# Fitting a helical minibinder to Sym1

The target is Sym1, a protein from the yeast family Debaryomycetaceae: MRKLIVALFIETVSLCVAYYEYDNIALIHPMLAPTLLGCVSGALAQSTNQYLKKKFTPNKIAKFMVWGCINGFFTSAWINILVTKIDNLFYRIVIDQTVGAVMFQLIFNILNSLWDQGEVFSPTTRASFFKSLKYSYFFWPFFSVLLFMFIPQSMMFPSNCLANLFWNLILSKIA

The starting design is a 74-residue minibinder: DIEIIKIQIKILENMLKRAKKEIKELEKKLSKSSSKEEIKIIKEEIEIKKIEAKIFKILLKLAKIFLKELEKEA

A model of the two together, with the target as the first chain:
Amino acid sequence: MRKLIVALFIETVSLCVAYYEYDNIALIHPMLAPTLLGCVSGALAQSTNQYLKKKFTPNKIAKFMVWGCINGFFTSAWINILVTKIDNLFYRIVIDQTVGAVMFQLIFNILNSLWDQGEVFSPTTRASFFKSLKYSYFFWPFFSVLLFMFIPQSMMFPSNCLANLFWNLILSKIA
Amino acid sequence: DIEIIKIQIKILENMLKRAKKEIKELEKKLSKSSSKEEIKIIKEEIEIKKIEAKIFKILLKLAKIFLKELEKEA
């Protein structure tokens, strides 16, 4: 438990640093900032779930750090593609919830299977994919509506990062 | 863990120093402003930066406590 509390503190400070310094990190490379923010967000989400379960598993924290890197990098690239290539809000949401959601849940579940079992495709991977995809469709459409209707464009990325932290908490719980 | 927290303390100290510098610059800009709208915007920015500085101070205090406890056990 003490190692977990120290990890939670380190991750919380790292998240604050990544968020506060986001623009400066993006000057180094535009994709570095979302990758680092994703990494720390994944770690914090997994560590938070472990604190609630009162069970410390550093291997799972490392898994969610790797996932966070992948998620942060590809989410930023994916949002940029959606914004530049699709002008219609309805089509953006539909394509995001069909192509994007499937792609990210597939990536997560393949990573999870490789990390835990050393296999790419297993019966467990298939079941986990459909479970995480179901939860994705419960969570992300509500957030997308809130984001595009109520959040100023300047706040959209920070708001998406916060929502992504909550999503990582959900994934940490089902995985 | 000890080395990571030491790095975080250094980063937080730099962030707090920069936040305090930004507050001073905003206060100088406020004293030069004559527009009611500009004054309101600058005052809001100052309050946001003060909240950020307070958060960094709290994190620094906690980080030093964690470092002391970890070094005591080492």

The binder's two helices start out against the target's N-terminal helix. That surface runs from a charged R2, along a largely hydrophobic stretch of I5, V6, F9, I10, V13, C16 and V17, to Y20 and E21.

Each design below modifies the parent, meaning the best design so far, and is compared with it. All structures and effects on binding come from computation, so treat them as plausible estimates that no experiment has checked.

## 1. Binder position 15

Changing M to L at position 15 is predicted to destabilize the complex. The methionine, in helix 1, rests against the target's V17 and Y20. The leucine design yields no reliable pose, so its contacts cannot tell us why. Perhaps a branched side chain adapts less easily here than flexible methionine.

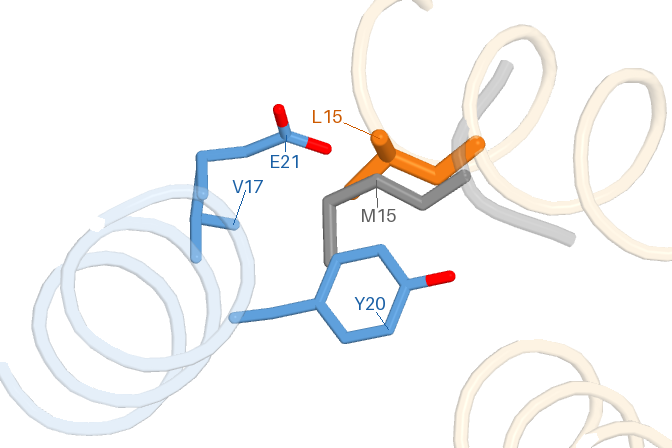
M to L at position 15 near target V17, Y20 and E21, with the old side chain gray, the new one orange and target residues blue. Only one of the repeated predictions is pictured each time, with dashes for its possible hydrogen bonds; the text counts only contacts that most of the models share.

## 2. Binder position 34

With S to T at position 34, predicted binding is essentially unchanged. This residue sits in the loop between the binder's helices, and neither side chain makes lasting contact with the target. The parent stays.

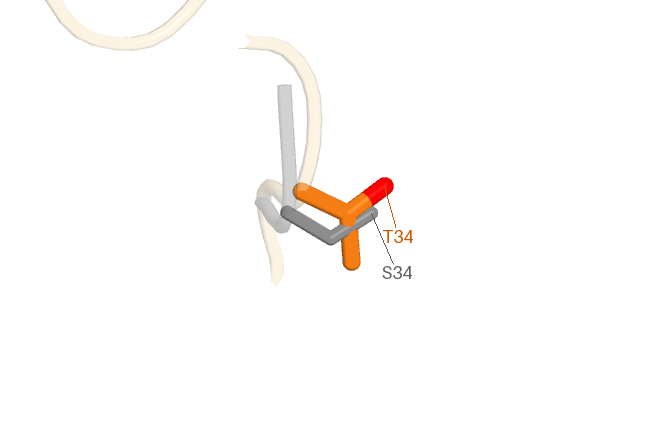
S to T at position 34, with the old binder overlaid on the new pose and no target residue close enough to draw.

## 3. Binder position 62

Substituting L to V at position 62 leaves the complex about as stable in the model. Both side chains reach from helix 2 to the target's F9, so the smaller hydrophobic group seems sufficient, though it earns no place in the parent.

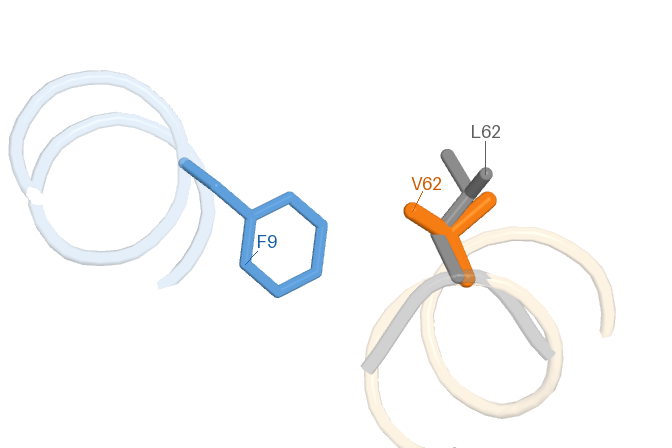
L to V at position 62, beside target F9.

## 4. Binder position 12

L to F at position 12 makes little difference to predicted binding. The ring touches the target's V13, as leucine does, while the rest of helix 1 trades contacts. Binder I5 picks up target V6 and F9, binder I11 moves from target V17 to V13, and binder Q8 loses its hydrogen bonds. These changes may cancel out, and leucine is kept.

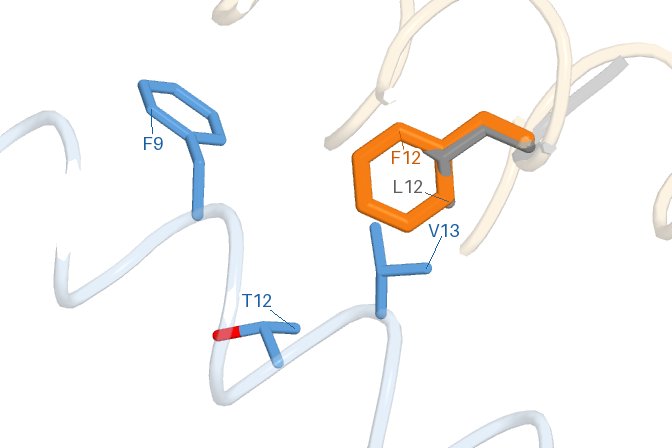
L to F at position 12 with target F9, T12 and V13, the old binder overlaid on the new pose.

## 5. Binder position 66

The design with F to L at position 66 is a comparable predicted binder. Phenylalanine, late in helix 2, covers the target's I5, V6 and F9. Leucine keeps V6 and F9, and binder E73 settles against target R2. An aromatic ring appears optional here, but the parent retains it.

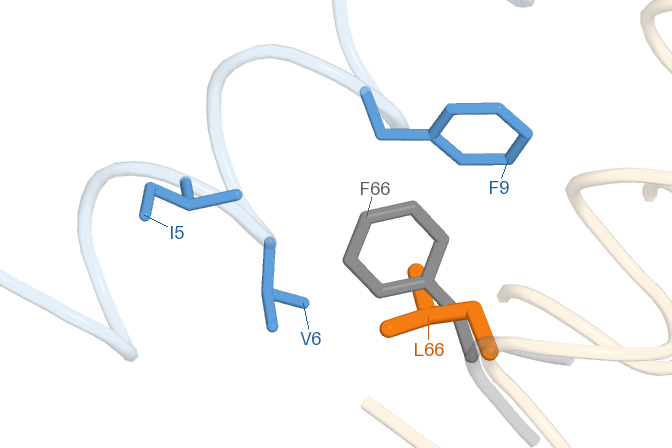
F to L at position 66, facing target I5, V6 and F9.

## 6. Binder position 63

A to K at position 63 is predicted to destabilize the complex severely. The small alanine in helix 2 lies against the target's F9. With lysine, the model finds no dependable arrangement of the two proteins. A long, charged side chain probably has neither room nor a polar partner on this hydrophobic surface.

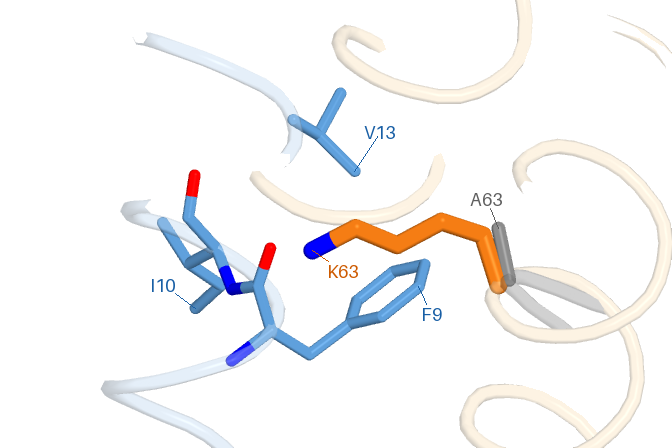
A to K at position 63 with target F9, I10 and V13, the variant overlaid on the parent's pose.

## 7. Binder position 47

Changing E to F at position 47 is predicted to boost binding, and this design becomes the parent. Neither residue at this helix 2 position touches the target consistently, so the contacts do not explain the gain. Replacing a charge with a hydrophobic ring might influence the binder's fold or placement indirectly.

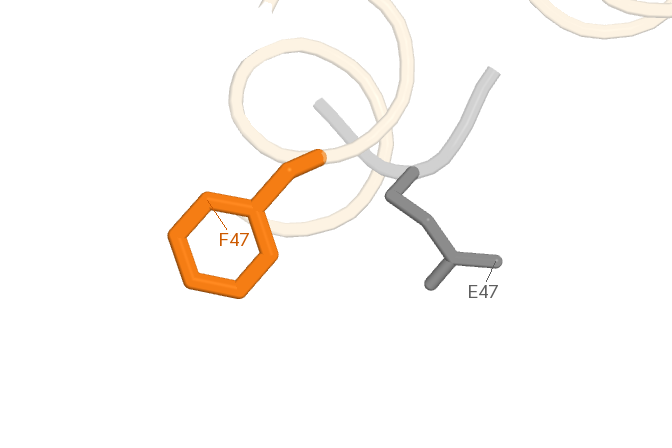
E to F at position 47, with no target residue close enough to draw.

## 8. Binder position 73

E to Q at position 73 has no clear effect on predicted stability. Near the end of helix 2, the glutamate forms a salt bridge with the target's R2, and glutamine replaces it with a hydrogen bond. A neutral polar partner seems to serve as well as a charged one. Glutamate stays.

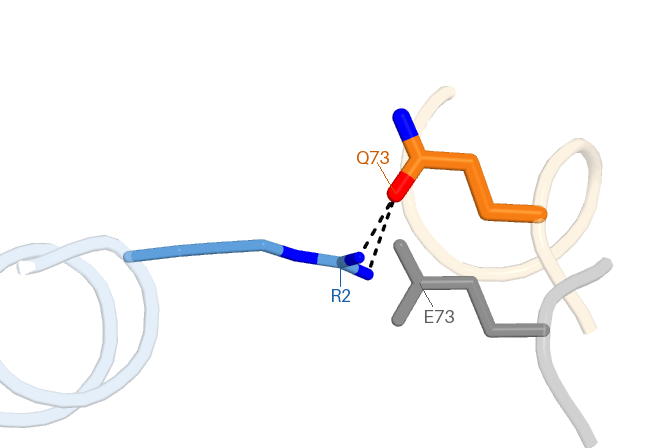
E to Q at position 73, next to target R2.

## 9. Binder position 15

M to L at position 15, now alongside F47, gives a poorer predicted binder. This time there is a pose to inspect: leucine keeps methionine's contacts with the target's V17 and Y20 and also touches E21. A hydrophobic group beside that charge may be unhelpful, but the contacts offer no firm explanation. The parent keeps methionine.

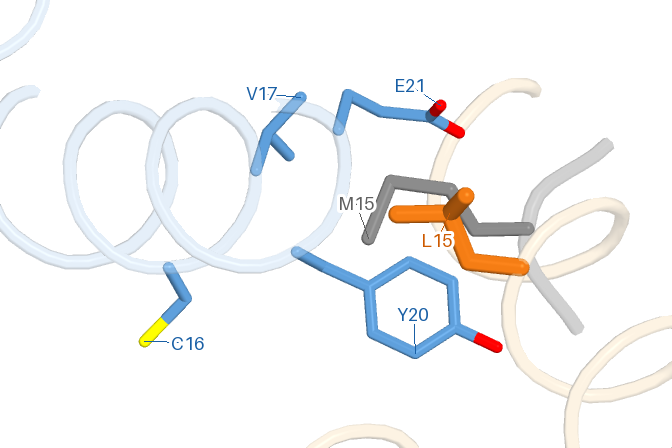
M to L at position 15, among target C16, V17, Y20 and E21.

## 10. Binder position 8

Substituting Q to G at position 8 is predicted to stabilize the complex, making this the new parent. The glutamine in helix 1 lies against the target's I10 and V13 and hydrogen bonds to S14 and the backbone of I10. Glycine gives all that up and only grazes target F9 and V13.

The surrounding contacts shift too. Binder I5 and L12 now reach target F9, binder I5 leaves target I10, and binder I11 moves from target V17 to V13. Binder E52 also releases target Y20. Glycine usually makes a helix less stable, but removing the side chain here plausibly lets the hydrophobic faces nest more comfortably.

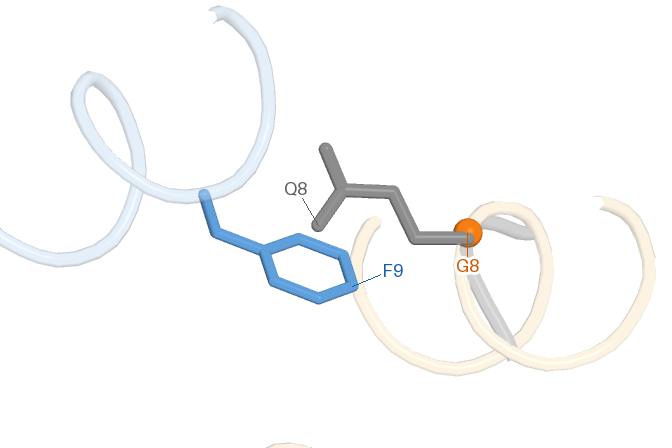
Q to G at position 8 near target F9, with the old binder overlaid on the new pose.

## 11. Binder position 18

Predicted binding holds steady with R to Q at position 18. The arginine in helix 1 leans on the target's Y20 and forms a salt bridge with E21. Glutamine keeps only the tyrosine contact, suggesting that the charge pair contributes little. The substitution is not carried forward.

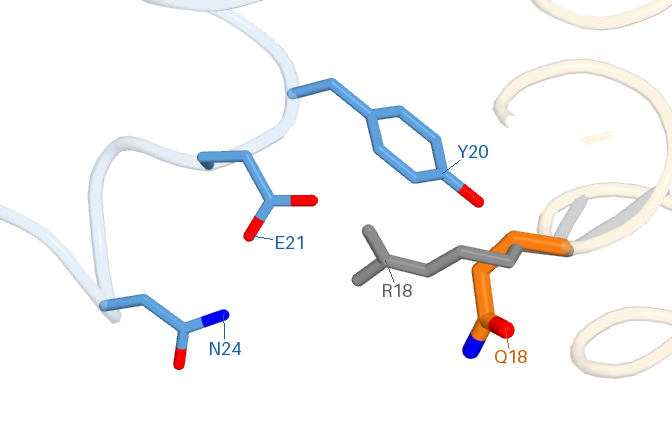
R to Q at position 18, with target Y20, E21 and N24.

## 12. Binder position 52

E to P at position 52 is predicted to diminish binding sharply. In the parent, the glutamate lies against the target's Y19 and hydrogen bonds to it. Proline loses both interactions and touches target Y20 instead. Helix 1 rearranges as well, with binder I11, M15 and R18 losing target V13, C16 and Y20, respectively, while other contacts form.

Proline cannot donate a backbone hydrogen bond, so it may distort the middle of helix 2. This design cannot separate that cost from the loss of the tyrosine interaction.

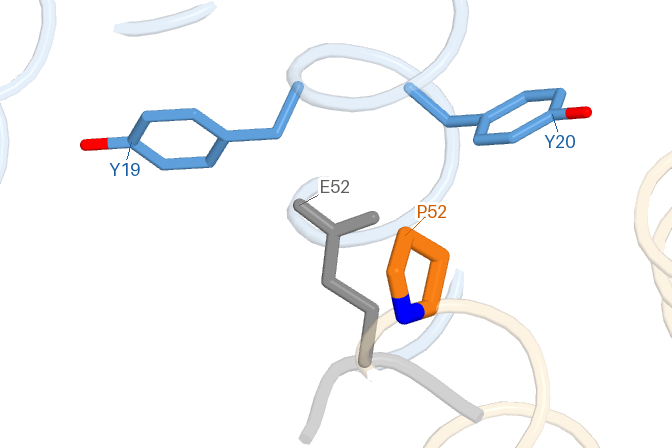
E to P at position 52, beside target Y19 and Y20.

## 13. Binder position 48

With I to V at position 48, the complex is predicted to be about equally stable. The isoleucine in helix 2 meets a second patch, near the target's C-terminus, at M155 and P158. The shorter valine reaches only M155, which appears to be enough. Isoleucine remains in the parent.

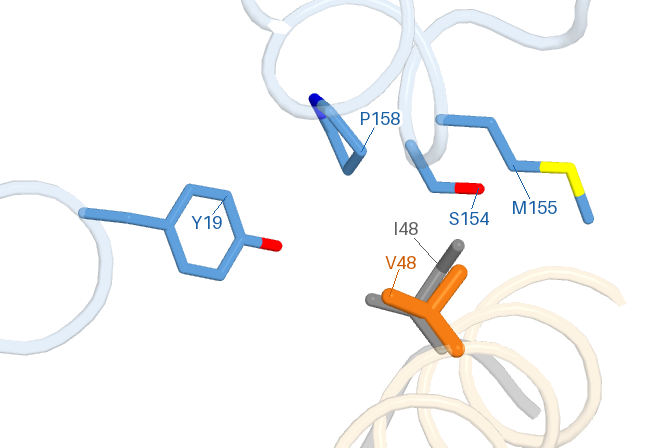
I to V at position 48, with target Y19, S154, M155 and P158.

## 14. Binder position 44

E to A at position 44 makes a poorer predicted binder. From helix 2, the glutamate lies along the target's P152 and M155 and hydrogen bonds to S154. Alanine makes no lasting contact. Binder F47, which touches target M155 in this parent, loses that contact, and binder I48 loses target P158. The glutamate's reach and polar tip may together hold this part of the helix against the second patch.

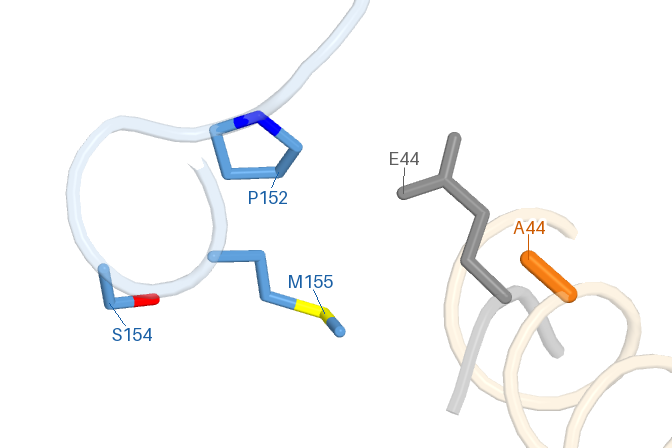
E to A at position 44, near target P152, S154 and M155.

## 15. Binder position 56

Changing F to W at position 56 is predicted to destabilize the complex greatly. Phenylalanine, in helix 2, sits against the target's C16 and Y20. Tryptophan keeps both and adds V17, while binder E52 gains target Y20. Across in helix 1, however, binder M15 loses target C16 and V17, and binder I11 loses target V13. The larger ring probably crowds the neighboring helix away from the target.

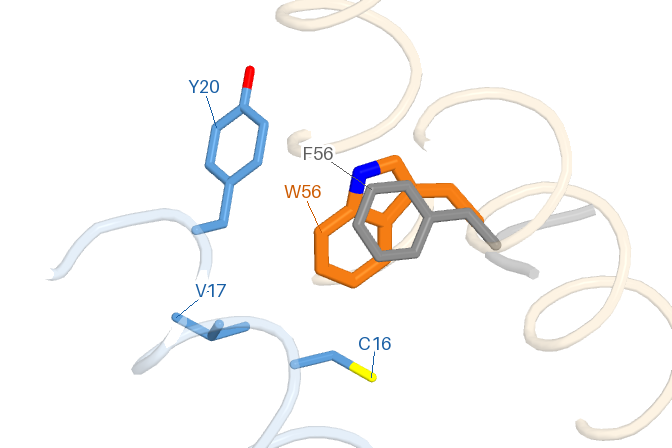
F to W at position 56, among target C16, V17 and Y20.

## 16. Binder positions 15 and 45

Combining M to L at position 15 with E to I at position 45 gives a better predicted binder, and both substitutions enter the parent. Leucine keeps methionine's contacts with the target's C16 and Y20 but drops V17. In helix 2, E45 has no consistent target contact, and isoleucine only brushes target S154.

These modest changes do not explain the gain, and neither substitution can claim it alone. Leucine is unfavorable by itself in designs 1 and 9, but those lack G8. Its setting may now suit it better, or I45 may outweigh its cost.

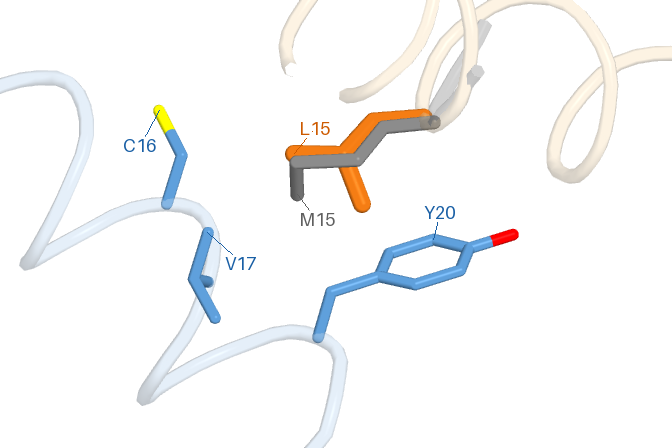
M to L at position 15, with target C16, V17 and Y20.

## 17. Binder position 5

I to V at position 5 neither boosts nor diminishes predicted binding appreciably. Both branched hydrophobic side chains, early in helix 1, rest on the target's F9, so isoleucine's extra carbon seems unimportant. The parent stays as it is.

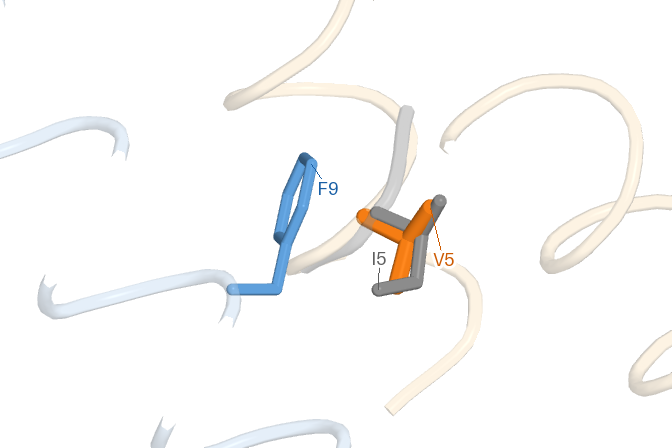
I to V at position 5, beside target F9.

## 18. Binder position 34

On this parent, S to T at position 34 leaves predicted stability much the same. As in design 2, neither loop residue engages the target in a lasting way, and serine is retained.

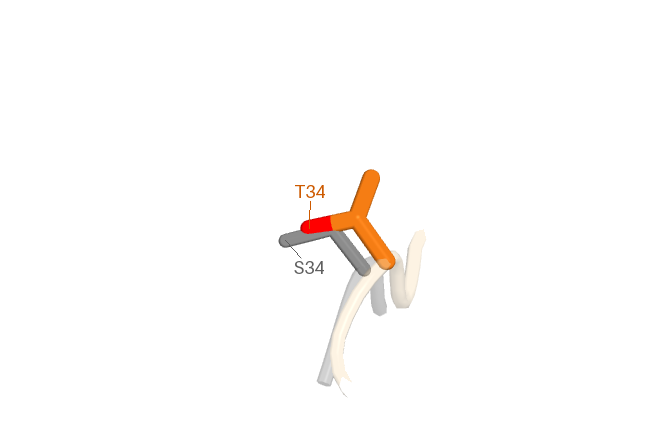
S to T at position 34, with no target residue close enough to draw.

## The best design and what Sym1 wants

Design 16 is the best overall, and a far better predicted binder than the start, with a confidently modelled interface. It carries E to F at position 47, Q to G at position 8, M to L at position 15 and E to I at position 45.

Its sequence is: DIEIIKIGIKILENLLKRAKKEIKELEKKLSKSSSKEEIKIIKEIIFIKKIEAKIFKILLKLAKIFLKELEKEA

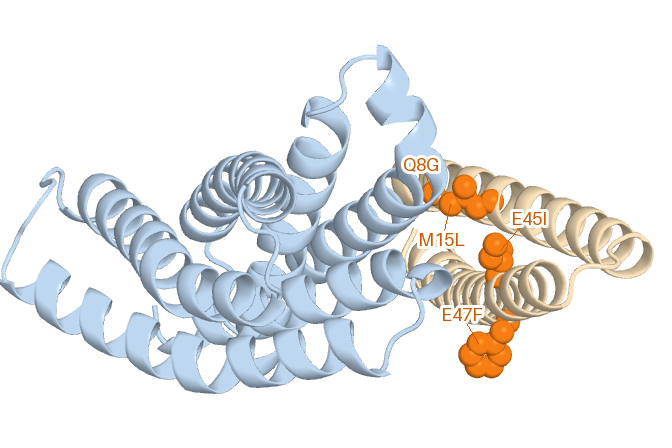
The final complex, with the target pale blue, the binder pale orange and side chains that differ from the start shown as orange spheres.

The predictions favor closely fitted hydrophobic side chains along the target's N-terminal helix. Binder I4, I5, I11, L12, L59 and F66 cover the stretch from target I5 to V13, with some freedom in size at positions 5, 12 and 66, as at nearby 62. Binder positions 8 and 63, near target F9, do well with tiny residues. Against target C16 and Y20, phenylalanine suits position 56, while leucine at 15 is favored only in the company of G8 and I45.

At the second patch, the predictions favor a long polar residue at binder position 44 to reach target S154, with hydrophobic residues at 47 and 48 beside target M155. Binder E52 supplies a hydrogen bond to target Y19. The salt bridges from binder positions 18 and 73 can each give way to glutamine at little predicted cost.

The choices to avoid are lysine at binder position 63, tryptophan at 56, proline at 52 and alanine at 44. In these predictions, a side chain seems to matter as much for how it lets its neighbors fit as for what it touches itself.